User: The target is a Nudix hydrolase domain-containing protein from Pseudomonadota, possibly a single domain of it.

Target sequence: MSFADSYLGQLRALIGDRLVLMPGARIVIERADGCILLQKRTDFGLWGLPGGNAEEGEGLETVVIREVLEETGLIVSDVEPFGFGCDPHYETFQFPNGDRAQFFALMFYTRSFEGEPAVTDDESSAVGWFTPDGLPEMLPNMARSIDAYLRFKTTGKFQMI

Starting minibinder, 90 residues: SRFAELKRELADLLRRYARGDGVDPQAIIDVIEEALREVRRRPGTPEDIRLEIFLEIQEKQLRRQMAGDRREHTAAVKARNAELFEKRFV

This is the structural model for those sequences.
């Protein structure tokens, strides 16, 4: 889906660069060896988790399933929430075009997926599996999400970050 | 069933499309739209939902590629899509 056709893109046409409060989701897809699927974003040149913004009529589990399939070509199953990323300090971004957004992201994890990950849209330039100990250069909010996932695995407690 | 026939027909079209056998993308869209009508009549199990999302994404991507709004997928991506569809949903 092009940005111009998306809910956010259409909203921008009406409000310009005013800060947008944006609901969405992101997901830790964990392979059996503990590696996590990451993708390199075209806009920032940094690595992050698969995910994205809600479109009209979507629940956040649907957002995750759709965004993973669009961005990586994987079909995920058994997605479970583990936390929520909403700290304005880490979730407010200014994009290269000057637009600003403050994200509110439900964080999911899964170990159940089918397919082979690949770059399937123009929003990412690379995709790969990384150990949590050897993460590439990350967007800060995405690195925080992975840390929260590790705490969730240890404690079993839902992670507000 | 008609739904099972549509899934097999779509799998065949996706495989041939990936091979470059001159498949008209509109023919794929037509089968997808019929399959979407069928899946939307189903109970909405997790599998029904994933199939619906897969079909919607494929149709959207094909329509944008035909309109020139997006580059056509590589043969490798097309092959992965065809293989995934057949293994997961057929």
């Amino acid at each position: 889906m092009s940005f111009a056709d998306s809910y956010l893109g259409q909203l921008r046409a009406l409000i310009g660069d005013r800060l947008v409060l944006m609901p969405g989701a992101r997901i830790v897809i964990e392979r059996a060896d503990g590696c996590i699927l990451l993708q390199k974003r075209t806009d920032f040149g940094l690595w992050g988790l698969p995910g994205g913004n809600a479109e009209e009529g979507e629940g956040l589990e649907t957002v995750v399933i759709r965004e993973v399939l669009e961005e990586t070509g994987l079909i995920v199953s058994d997605v479970e929430p583990f936390g929520f990323g909403c700290d304005p300090h880490y979730e407010t971004f200014q994009f290269p075009n000057g637009d600003r957004a403050q994200f509110f992201a439900l964080m999911f994890y899964t170990r159940s997926f089918e397919g082979e990950p690949a770059v399937t849209d123009d929003e990412s330039s690379a995709v790969g599996w990384f150990t949590p100990d050897g993460l590439p250069e990350m967007l800060p909010n995405m690195a925080r999400s992975i840390d929260a996932y590790l705490r969730f695995k240890t404690t079993g407690k839902f992670q507000m970050i | 069933s008609r739904f099972a026939e549509l899934k097999r027909e779509l799998a065949d079209l996706l495989r041939r499309y990936a091979r470059g056998d001159g498949v008209d993308p509109q023919a794929i869209i037509d089968v997808i739209e019929e399959a979407l009508r069928e899946v939307r009549r189903r109970p909405g199990t997790p599998e029904d939902i994933r199939l619906e999302i897969f079909l919607e994404i494929q149709e959207k991507q094909l329509r944008r590629q035909m309109a020139g709004d997006r580059r056509e997928h590589t043969a490798a991506v097309k092959a992965r899509n065809a293989e995934l569809f057949e293994k997961r949903f057929v």

Where does the binder sit?

Model: Its helix 3 lies against a target helix bearing I65, R66, L69 and E70, while its helix 4 meets target loops around I75 and E114. All structures and binding outcomes here are computed predictions, not laboratory measurements.

User: In the first trial, would the binder bind better or worse after I to V at position 57 and R to L at position 88?

Model: Far better, by prediction. Binder V57 keeps isoleucine's contacts with target L69 and E70. Binder L88 still rests against target I75 and E114, giving up arginine's hydrogen bond to S77 and salt bridge with E114. Elsewhere, binder H73 gains a hydrogen bond to the target's T120 backbone, while binder R50 loses one to the V76 backbone. Compact hydrophobic side chains may fit better, though neither change is isolated. This becomes the parent sequence.

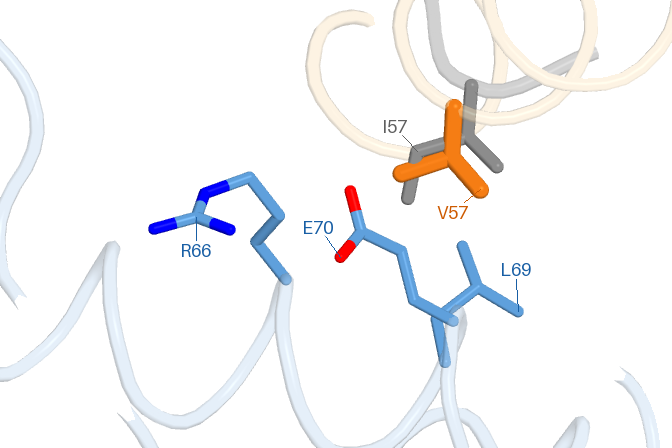
I to V at position 57 near target R66, L69 and E70, with the old side chain gray, the new one orange and target residues blue. Here and below, any dashes link polar atoms that lie close in one sampled model; the text follows the consensus of the predictions, so the two can differ.

User: Should L to Y at position 88 be considered a downgrade from the parent sequence?

Model: Yes, a large predicted downgrade. Tyrosine hydrogen-bonds to target E114 but loses leucine's contact with target I75, and binder K87 loses its salt bridge with E114. The ring probably fits poorly here, so L88 stays.

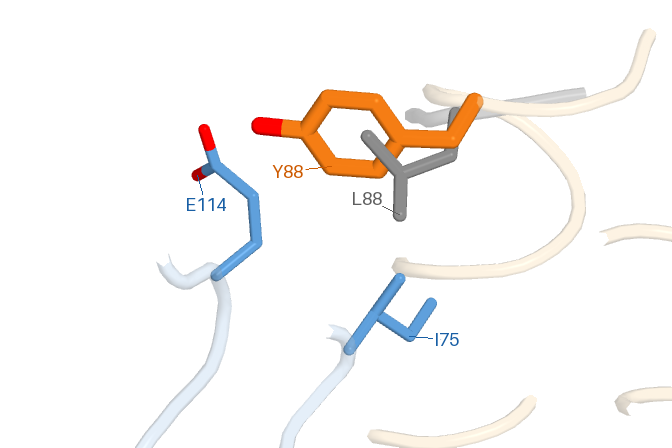
L to Y at position 88, with target I75 and E114.

User: Does combining V to A at position 57, V to Y at position 77 and L to N at position 88 give better affinity?

Model: No, much poorer predicted affinity, with no reliable placement of the binder. In the parent sequence, V57 and L88 cover target L69 and I75, while V77 only grazes target A118 to T120. Lost hydrophobic contact or added bulk could be responsible.

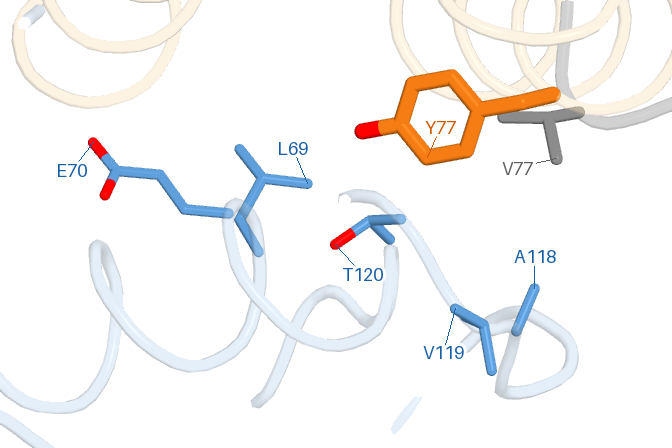
V to Y at position 77, with target A118, V119 and T120.

User: Would binding be better or worse after L to Y at position 84?

Model: Far worse, the prediction suggests. Leucine nestles against target I75 and E114, whereas the variant has no dependable bound arrangement. The space may be too tight for a ring.

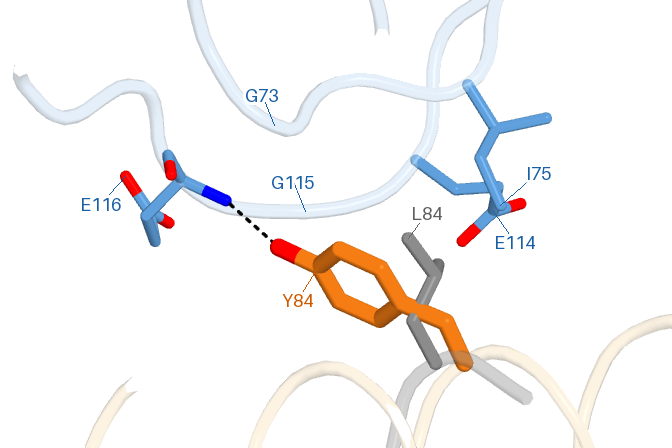
L to Y at position 84, with target I75, E114 and G115.

User: Is the variant with R to W at position 50 and F to I at position 89 a downgrade?

Model: Yes, a steep computed downgrade. Both original residues touch target I75, and binder R50 also reaches target S77. The variant's placement is uncertain, so contacts cannot show which change does the harm.

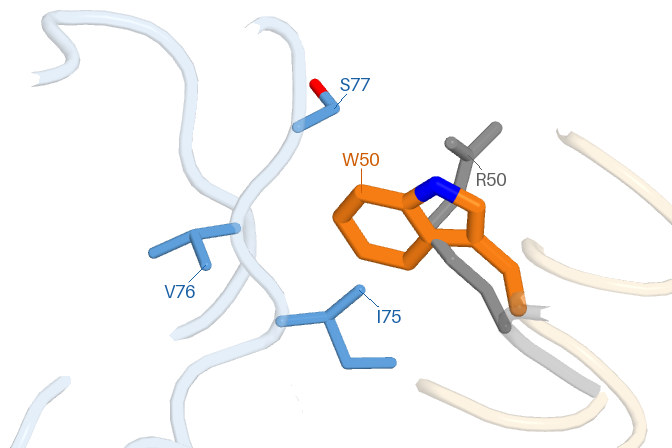
R to W at position 50, with target I75, V76 and S77.

User: Does I to Q at position 53 give better affinity than the parent sequence has?

Model: No, far poorer affinity is expected. Isoleucine lies against target T62, I65 and R66, and with glutamine no convincing complex emerges. A polar amide probably suits this largely nonpolar contact poorly.

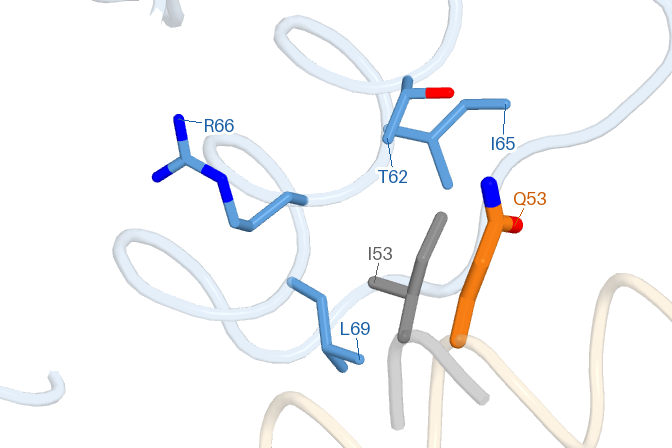
I to Q at position 53, with target T62, I65 and R66.

User: Would the binder do better or worse with K to Y at position 60?

Model: Much worse, as modelled. Lysine forms a salt bridge with target E70, despite the like charge of target R66 nearby. The variant cannot be placed reliably, plausibly because neutral tyrosine cannot supply that charge pairing.

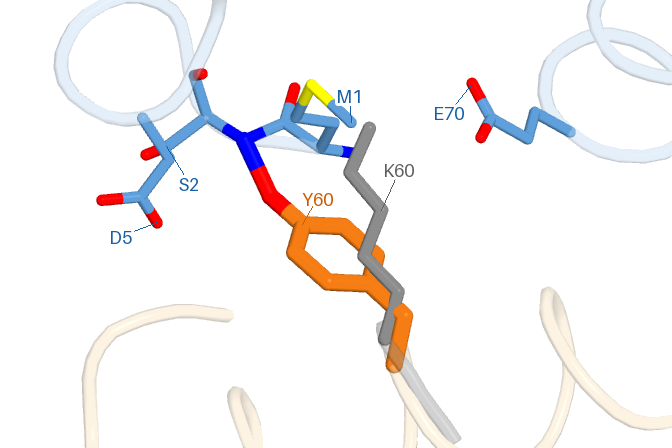
K to Y at position 60, with target M1, S2, D5 and E70.

User: Should Q to V at position 61 with L to F at position 84 count as a downgrade?

Model: Yes, a large one in the predictions, leaving no trustworthy pose. In the parent sequence, Q61 only brushes target E70 and T120, while L84 sits against target I75 and E114. The earlier tyrosine trial makes the ring at 84 suspect, though valine may contribute.

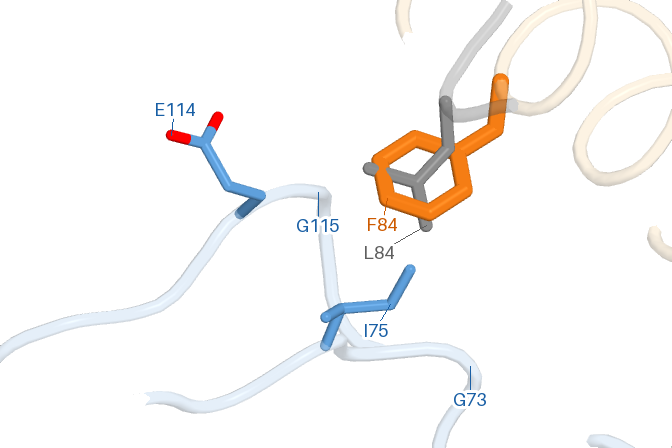
L to F at position 84, with target I75, E114 and G115.

User: Does R to E at position 70 with V to S at position 77 improve affinity?

Model: No, predicted affinity is about equal. Binder position 70 skims the target loop around D121 with either charge, and serine loses only valine's faint contact with target A118 to T120. Neither side chain seems to contribute much, and the parent sequence stays.

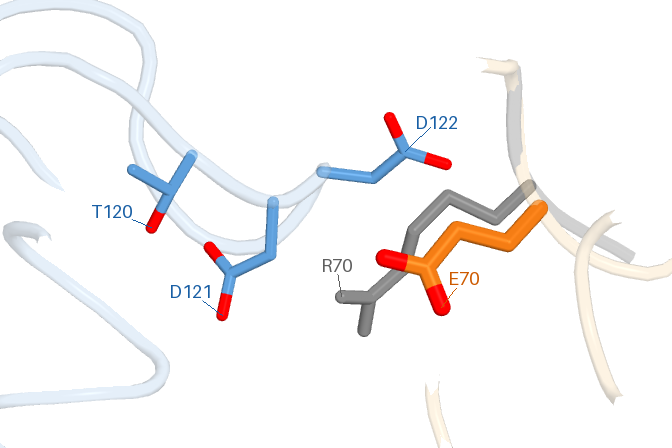
R to E at position 70, with target T120, D121 and D122.

User: Is binding better or worse after A to E at position 27 and R to K at position 64?

Model: Neither, it is expected to be similar. Binder position 27 makes no lasting target contact either way. Lysine loses arginine's packing and backbone hydrogen bond with target M1, suggesting that these are dispensable. Neither change is kept.

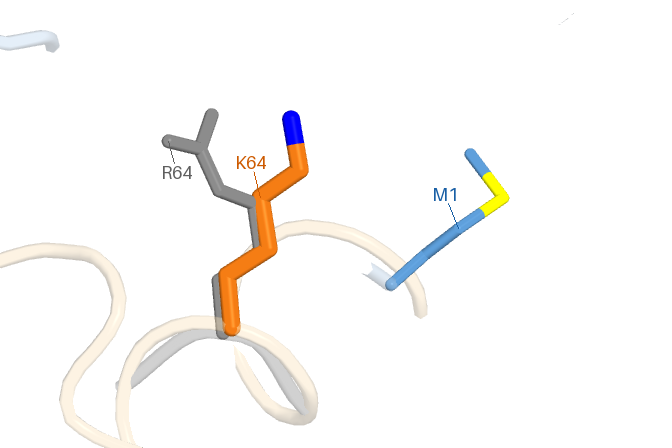
R to K at position 64, with target M1.

User: Is a trial of F to Y at position 54, D to E at position 69 and R to G at position 70 a downgrade?

Model: No, a predicted upgrade. Binder Y54 keeps the ring's contact with target L69, and binder positions 69 and 70 remain peripheral. Elsewhere, binder Q61 gains a hydrogen bond to the target's E70 backbone, and binder R71 settles against target V119 and T120. Glycine may help the binder's loop adjust, but the credit cannot be divided. All three changes enter the parent sequence.

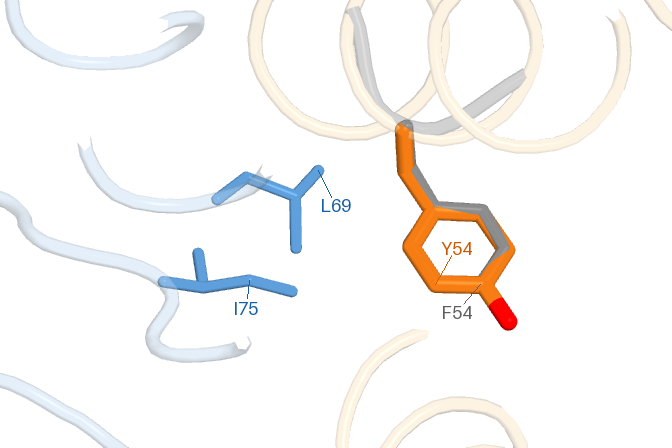
F to Y at position 54, with target L69 and I75.

User: Does V to R at position 57 with E to Y at position 69 give better affinity?

Model: No, much poorer computed affinity, and no credible docking. In the parent sequence, V57 presses against target L69 and E70, whereas E69 hardly reaches target S2. A long, charged arginine crowding the target helix is the likelier cause.

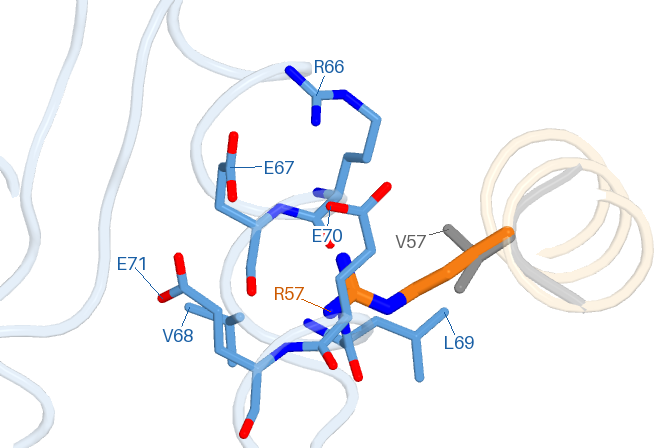
V to R at position 57, laid onto the earlier design's pose, with target R66 to E71.

User: Would binding be better or worse after E to L at position 69, R to E at position 71 and V to G at position 77?

Model: Worse, according to the prediction. Binder R71 lies along target V119 to D121 and hydrogen-bonds to the backbone of target D121 and S124, while none of the replacements holds a steady contact. Binder Q61 and H73 also lose their hydrogen bonds to the target. The acidic target loop may repel glutamate, though glycine could also loosen binder helix 4. The parent sequence stays.

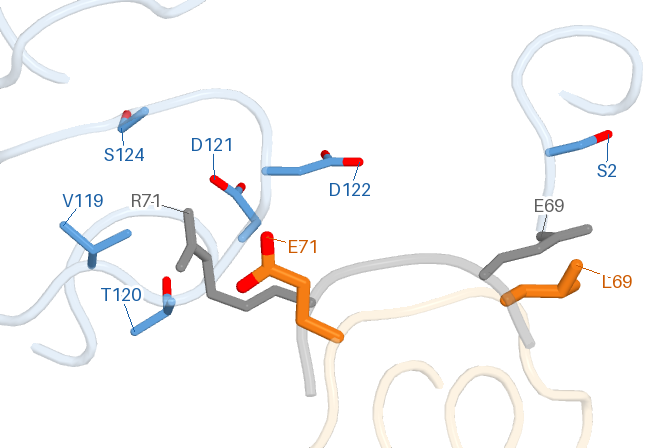
R to E at position 71 and E to L at position 69, with target S2, V119 to D122 and S124.

User: Should R to Q at position 80 be considered a downgrade?

Model: No, a modelled upgrade. Arginine scarcely reaches target A118, whereas glutamine rests on target G115 and hydrogen-bonds to the E116 backbone. Binder Y54 gains contact with target I75 as binder F89 loses it, and binder R71 loses its bond to target S124. The shorter amide seems well matched to this loop's backbone, and the change is carried forward.

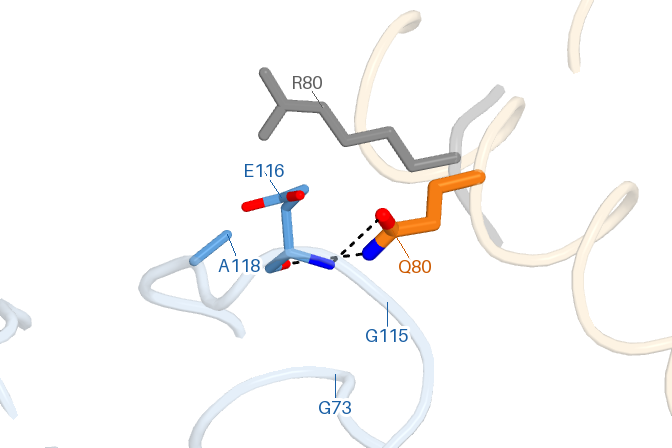
R to Q at position 80, with target G115, E116 and A118.

User: Does Y to L at position 17 give better affinity than the parent sequence has?

Model: No, about equal affinity is predicted. Neither residue engages the target from this spot on binder helix 1, so the parent sequence keeps Y17.

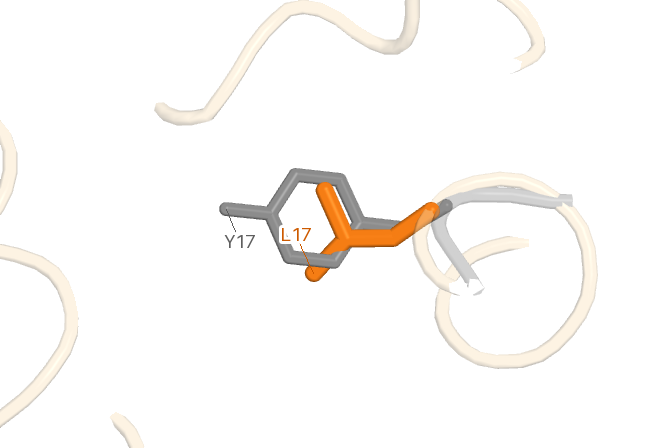
Y to L at position 17, with no target residue close enough to draw.

User: Which design ranks highest, and what does this target want from a binder?

Model: The variant that adds Q80 ranks highest, with predicted binding far better than the start's. It also carries Y54, V57, E69, G70 and L88.

Its sequence: SRFAELKRELADLLRRYARGDGVDPQAIIDVIEEALREVRRRPGTPEDIRLEIYLEVQEKQLRRQMAGEGREHTAAVKAQNAELFEKLFV

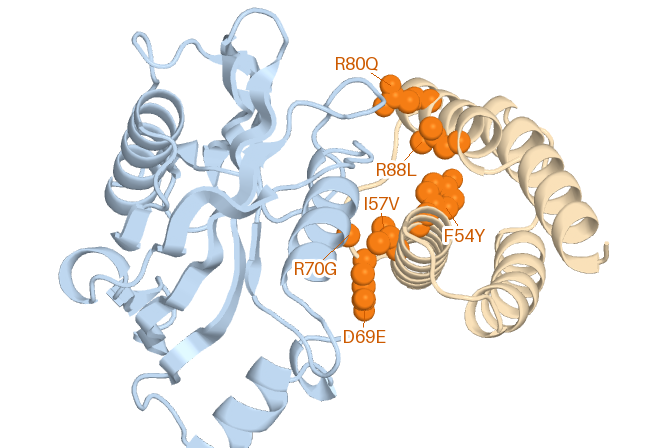
The whole final complex, with the target pale blue, the binder pale orange and side chains that differ from the start as orange spheres.

The predictions favor a hydrophobic center, with binder I53 and V57 against the target helix, Y54 spanning target L69 and I75, and leucines at binder positions 84 and 88 against target I75 and E114. Around it, they favor binder K60 and K87 pairing with target E70 and E114, and binder Q61, R71, H73 and Q80 hydrogen-bonding to the target's backbone.

On the binder, they disfavor tyrosine at 60, 84 or 88 and glutamine at 53. Alanine or arginine at 57, glutamate at 71, and tryptophan at 50 paired with isoleucine at 89 also look risky, though that evidence comes only from combined changes.